The starting design is an antibody Fv set against a peptidase S1 domain-containing protein from Thermococcus chitonophagus.

Target: MIGKRYSAEQPIGGRVYKVGRTTGETYGSIINKCVTLVVEYRKEEQLKYGYPPVAYFYCQMEANYYAADGDSGAPVFYSYRNVAAELYGIHVGVTKTGSSIYSPIDGIEKDLRITLDITGG

Starting design: VH: EVQLVQSGPEVKKPGASIKVSCRASGYTSDVYNITWVRQAPGQGLEWMGWISIYSGATNSAQKFQGRVTMTTDTSTSTAYMEVRSLRSDDTAVYYCARQDSGPLPEGLKEYWGQGTLVTVSS VL: DIVMTQSPLSLPVTLGQPASISCRSSRGSLYENSPVGYNWFQQRPGQSPRRLIHNASNRDSGVPDRFSGSGSRTDFTLKISRVEAEDVGVYYCMQSQDVPRTFGQGTKVEIK

Predicted complex (target, then binder):
Amino acid sequence: MIGKRYSAEQPIGGRVYKVGRTTGETYGSIINKCVTLVVEYRKEEQLKYGYPPVAYFYCQMEANYYAADGDSGAPVFYSYRNVAAELYGIHVGVTKTGSSIYSPIDGIEKDLRITLDITGG
Amino acid sequence: EVQLVQSGPEVKKPGASIKVSCRASGYTSDVYNITWVRQAPGQGLEWMGWISIYSGATNSAQKFQGRVTMTTDTSTSTAYMEVRSLRSDDTAVYYCARQDSGPLPEGLKEYWGQGTLVTVSS
Amino acid sequence: DIVMTQSPLSLPVTLGQPASISCRSSRGSLYENSPVGYNWFQQRPGQSPRRLIHNASNRDSGVPDRFSGSGSRTDFTLKISRVEAEDVGVYYCMQSQDVPRTFGQGTKVEIK
Repeated sequence: MIGKRYSAEQPIGGRVYKVGRTTGETYGSIINKCVTLVVEYRKEEQLKYGYPPVAYFYCQMEANYYAADGDSGAPVFYSYRNVAAELYGIHVGVTKTGSSIYSPIDGIEKDLRITLDITGG
Repeated sequence: EVQLVQSGPEVKKPGASIKVSCRASGYTSDVYNITWVRQAPGQGLEWMGWISIYSGATNSAQKFQGRVTMTTDTSTSTAYMEVRSLRSDDTAVYYCARQDSGPLPEGLKEYWGQGTLVTVSS
Repeated sequence: DIVMTQSPLSLPVTLGQPASISCRSSRGSLYENSPVGYNWFQQRPGQSPRRLIHNASNRDSGVPDRFSGSGSRTDFTLKISRVEAEDVGVYYCMQSQDVPRTFGQGTKVEIK
């Protein structure tokens, strides 16, 4: 990883790559920007990790690369052939329709407040 | 059309190593993963791990870490999986499989090799 | 590790009749009702596995429409609406949610 780009420089239609622990290296295109992901955690995870029943992730990026739950936290990036990459964000999860959601770098820097608000409820 | 051709069957003694090859042909994407799955005689399927043939990035099940090495040769579109310190319970058919790593939904195609029987016996 | 439990393990069927195989995951998706990462495979005698269904309900290309998948959370079902002779084999559910990916024990489908 040789740099980063904020969401303003991640255009719809742009190619993105992800290297996830479960599904490996996959790619797709950005299909929407600044979408809200709503996560409803199972009771087991709430008890085990202290998660709230529901979390809201604002201004996330939506892309059509393939991912699974175990890929959460994977880097999402643009690859310049085989030698250089710029970090775009971090993979968060998938929608009910199967598209992927990642948090852009600028969104990651803000999201801690939202997560704390939910866990404080 | 994508085809995966694996190396032929082998018989090994306990303690030896085996390196199984999986050559892809007919490929149309420059980013894809090779998954390794094994099946002991009369048993079910066991996932071992994946390797990206383009980048060489890899991950595997914890039980195989330390004994299994996955590598690639991008010039020949070939993935390799090596199991060291073979035991009799490593006797299995070893399969490689791949899917295009491209966008949903058309990127979720899957192709399997024919399998490689590895017999570990003294 | 996520344990995938299939039922039944042996399924004798009559040609032309429906068949149903159940699979339960020891852990569901982190996200409520997500179908992602739950798959069904067929292995005919002497052949390599073949994926039939991905993400709980989506048929892979070239898979006959008599195969359908359904389910959510931890409970998934594969149905064959009308069994044909070529459907003999072992069927596996599989989760790709986390590492290691795991298969169910398999369900052997035989014609009776």

All structures and binding outcomes here are computed predictions, not measurements. Residues are numbered sequentially along each chain, not by an antibody scheme.

The heavy-chain loops lie along target R21 to Y27, often hydrogen-bonding to backbone, and reach target Y66 and R81. The first light-chain loop meets target V39, R42, E45 and V94, while the third spans target R21, T22 and D69. This design is the first lead.

Judged against it, the heavy-chain N33->Y / light-chain Q97->Y / light-chain R101->L mutant has a far looser predicted hold. The original side chains all hydrogen-bond to target backbone, at T22, T23, E25 and D69. The mutant cannot be placed reliably, so disruption of those bonds is only a possible cause.

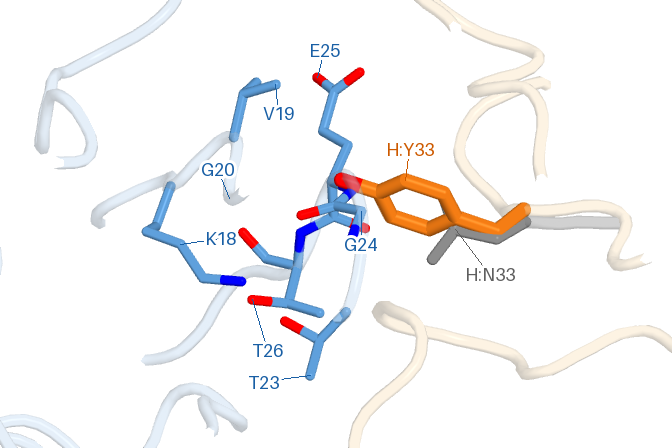
Heavy-chain N33->Y, overlaid on the earlier pose, with the old side chain gray, the new orange, and target residues including T23 and E25 blue. In every panel, a dashed line is a polar contact in that particular model; the discussion ignores those that don't recur across predictions.

There is reason to expect that heavy-chain W50->D/Y54->S/S55->K makes binding much weaker. No dependable pose emerges. The swaps remove a ring that rests on target R21 and G24, and replace hydrogen-bond partners of target E25, R81 and N82.

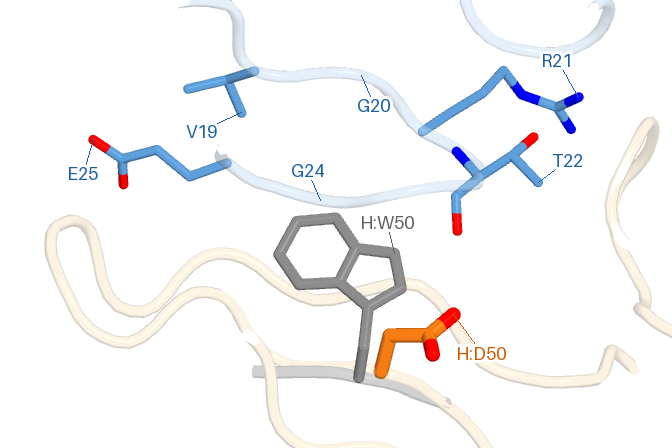
Heavy-chain W50->D, overlaid on the earlier pose beside target R21 and G24.

Introducing heavy-chain V31->R / light-chain L30->R / light-chain R101->Y is predicted to raise binding. Heavy-chain R31 keeps valine's contact with target Y27, adding a salt bridge to target E25 and a hydrogen bond to S79. Light-chain R30 similarly engages target E45 and S72, while light-chain Y101 preserves the contacts with target T22. Pairing glutamates that previously met hydrocarbon plausibly helps. This mutant becomes the current lead.

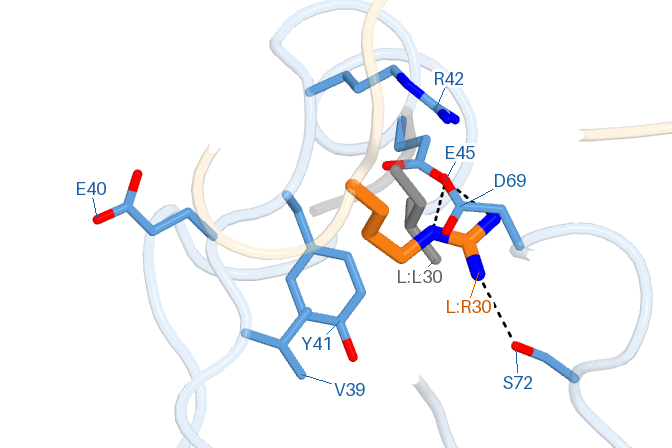
Light-chain L30->R among target V39, R42, E45 and S72.

Given heavy-chain Y54->F / heavy-chain Q99->R / light-chain E32->I, modelled binding rises. Heavy-chain F54 trades a hydrogen bond for packing against target R81 and V83. Heavy-chain R99 reaches target Y66 and the T23 backbone, where glutamine had no lasting contact. Light-chain I32 removes a negative charge near target E40, probably easing repulsion. All three carry forward.

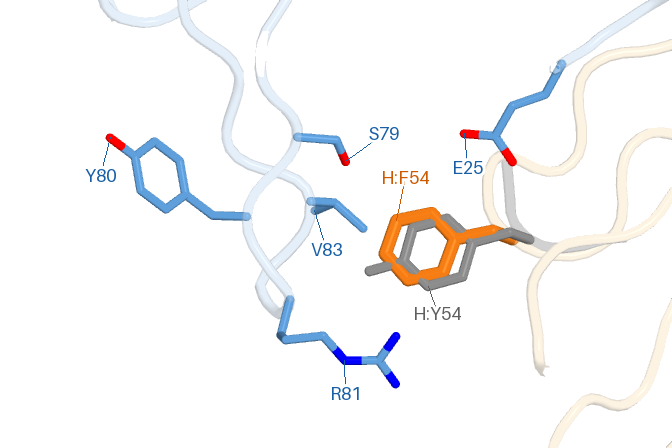
Heavy-chain Y54->F beside target E25, R81 and V83.

The heavy-chain R31->L / light-chain R27->N / light-chain S34->W mutant is expected to bind far less tightly than the current lead. Leucine still lies against target Y17 and Y27 but forfeits the bonds to target E25 and S79. The tryptophan's new contact with target T95 and T97 apparently cannot compensate.

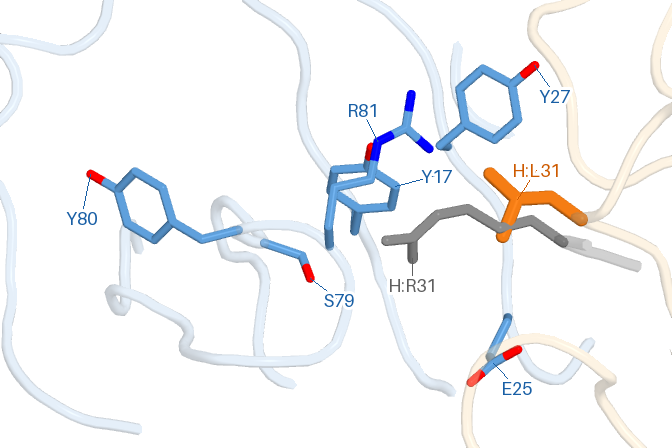
Heavy-chain R31->L near target Y17, E25, Y27 and S79.

For heavy-chain N59->W / light-chain R30->G / light-chain Y31->V, the computed result is a large loss of binding. Glycine gives up the links to target E45 and S72, valine only grazes target V94, and tryptophan loses asparagine's bond to the target R21 backbone. Shrinking two neighbours probably leaves the light-chain loop underpacked.

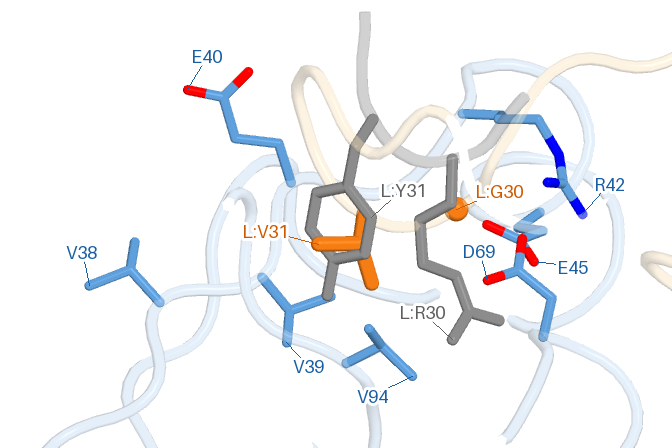
Light-chain R30->G/Y31->V with target E45, D69 and V94.

Against the current lead, the heavy-chain L104->F / light-chain A56->V mutant has a firmer predicted hold. Phenylalanine keeps the backbone pairing with target N64 and settles against target Y66 and G98, a surface that may suit a flat ring. Light-chain P35 also gains contact with target K96 and T97. The new valine makes no persistent target contact, though it could act indirectly. Both swaps join the lead.

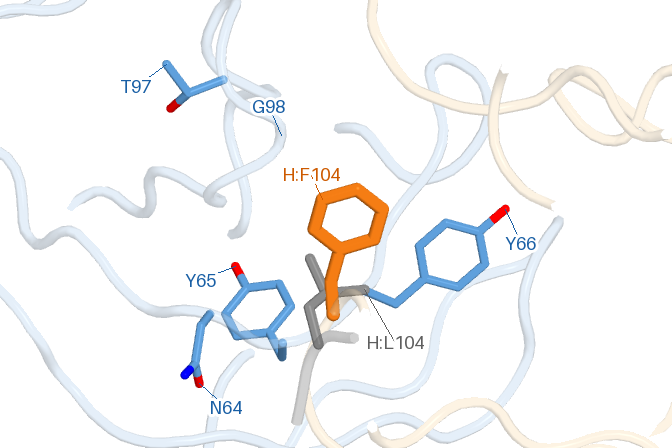
Heavy-chain L104->F beside target N64, Y66 and G98.

Heavy-chain W50->E / light-chain R30->N can be expected to make binding much weaker. The mutant's placement is uncertain, but it lacks both the indole covering target R21, T22 and G24 and the charge paired with target E45. As with aspartate earlier, an acid near target R21 seems a poor substitute for that ring.

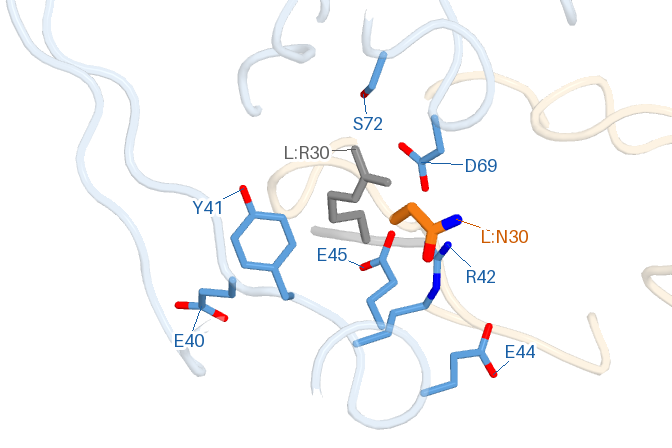
Light-chain R30->N, overlaid on the earlier pose near target E45 and S72.

Introducing heavy-chain F54->R / heavy-chain F104->L / light-chain Q97->R is predicted to lower binding sharply. The arginines form salt bridges with target E25 and D69, yet packing against target R81, V83 and G98 disappears, as does the bridge from heavy-chain D30 to target R81. New ion pairs apparently do not repay these losses.

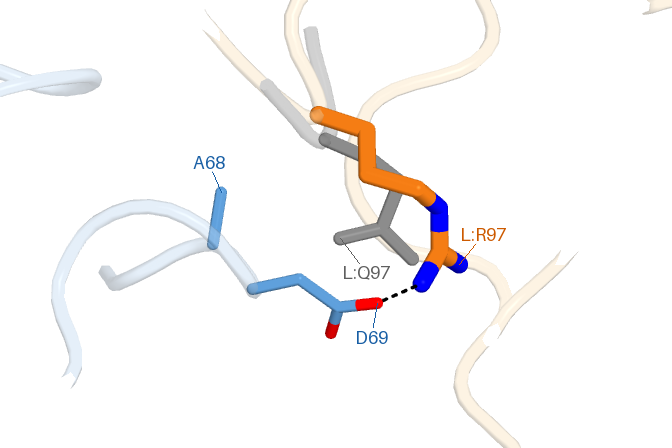
Light-chain Q97->R next to target A68 and D69.

With heavy-chain G102->S / light-chain R30->N / light-chain G37->V, modelled binding drops. Serine gains contact with target Y27, and valine merely brushes target A68. The likelier liability is the short, neutral asparagine, which loses arginine's bonds to target E45, D69 and S72.

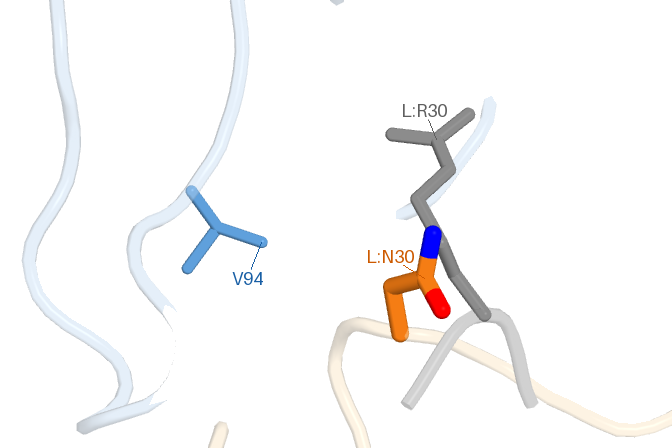
Light-chain R30->N near target V94, with the old binder overlaid on the new pose.

The heavy-chain S55->P / light-chain Y31->R mutant is expected to bind far less tightly. Arginine leaves target V39 and V94, the nonpolar seat of the tyrosine ring, for target T95 and K96. Proline touches target V19 but may distort its own loop, since heavy-chain F54 loses target R81 and V83.

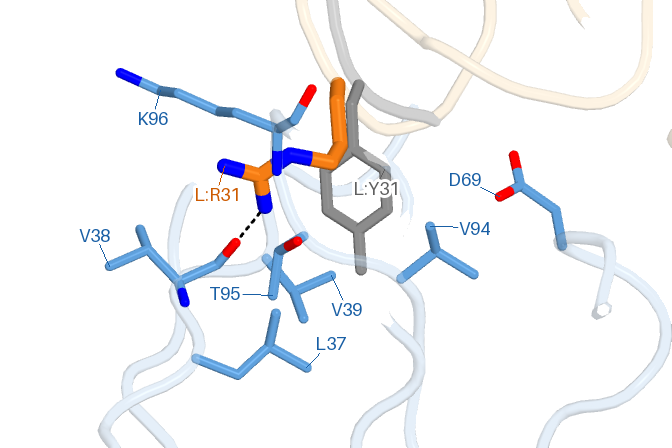
Light-chain Y31->R among target V39, V94, T95 and K96.

For light-chain G28->Y/N33->Y, computed binding is roughly at parity with the current lead, which stays. The rings lean on target R42 and K96, and contact with such flexible side chains may be worth little.

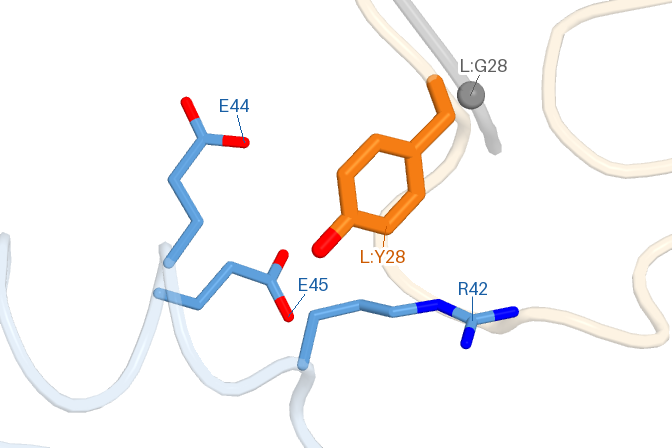
Light-chain G28->Y beside target R42, E44 and E45.

Judged against the current lead, the heavy-chain D30->T / heavy-chain L108->F / light-chain N33->G mutant has a looser predicted hold. Threonine cannot keep the salt bridge to target R81. Phenylalanine meets target Y66 as leucine does, but heavy-chain R99 loses its contact there, perhaps through crowding.

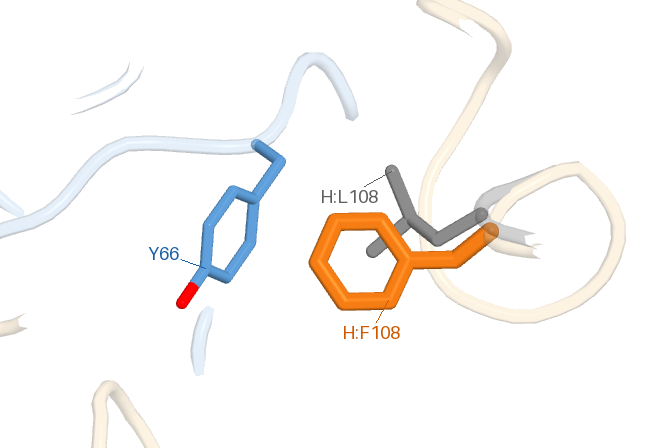
Heavy-chain L108->F with target Y66.

There is reason to expect that heavy-chain D30->S/F54->K/R99->Y makes binding weaker. Serine and lysine face target N82, abandoning the salt bridge and packing at target R81, while tyrosine reproduces neither of arginine's contacts with target T23 and Y66. Any of these losses could contribute.

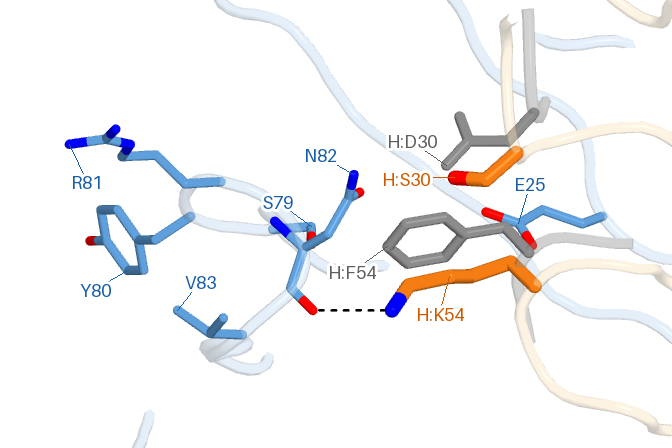
Heavy-chain D30->S/F54->K near target R81, N82 and V83.

Introducing light-chain R30->K/S96->I is predicted to leave binding about level, and the lead is unchanged. Lysine keeps the hydrogen bonds to target D69 and S72 and touches target E45 without a salt bridge. That bridge may be dispensable, or isoleucine's packing against target Y66 may offset its loss.

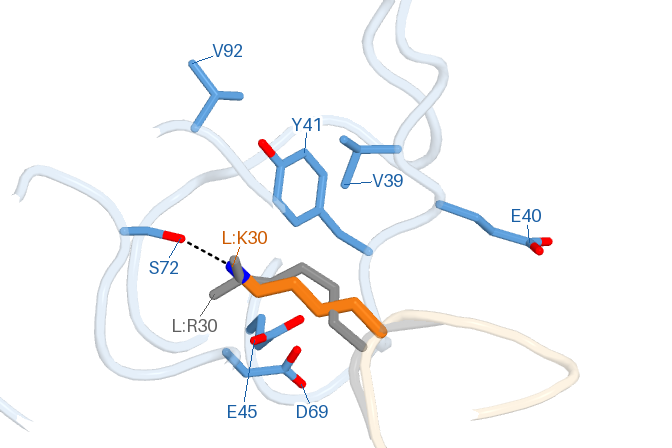
Light-chain R30->K among target E45, D69 and S72.

The best design carries heavy-chain V31->R/Y54->F/Q99->R/L104->F and light-chain L30->R/E32->I/A56->V/R101->Y, and is predicted to bind far better than the start.

Final design: VH: EVQLVQSGPEVKKPGASIKVSCRASGYTSDRYNITWVRQAPGQGLEWMGWISIFSGATNSAQKFQGRVTMTTDTSTSTAYMEVRSLRSDDTAVYYCARRDSGPFPEGLKEYWGQGTLVTVSS VL: DIVMTQSPLSLPVTLGQPASISCRSSRGSRYINSPVGYNWFQQRPGQSPRRLIHNVSNRDSGVPDRFSGSGSRTDFTLKISRVEAEDVGVYYCMQSQDVPYTFGQGTKVEIK

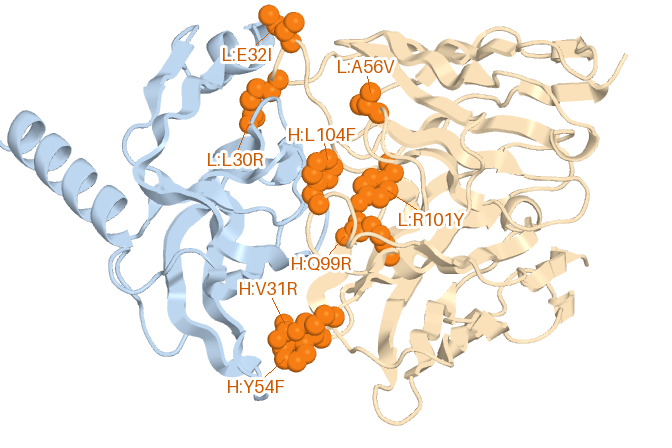
The final complex, with the target pale blue, the binder pale orange, and side chains changed from the start as orange spheres.

Because the swaps come in groups, each position's preference remains an inference. The predictions favor long cations at heavy-chain 31 and light-chain 30, facing target E25 and E45, arginine at heavy-chain 99 for the target T23 backbone, and an acid at heavy-chain 30 for target R81. They favor aromatic rings at heavy-chain 50, 54 and 104 and light-chain 31, against target R21, V83, Y66 and V94 respectively, and retaining the hydrogen bonds to target backbone from heavy-chain N33 and N59 and light-chain Q97. They disfavor shortening light-chain 30, placing an acid near target E40, and exchanging those interface rings for charged side chains, even where a salt bridge results.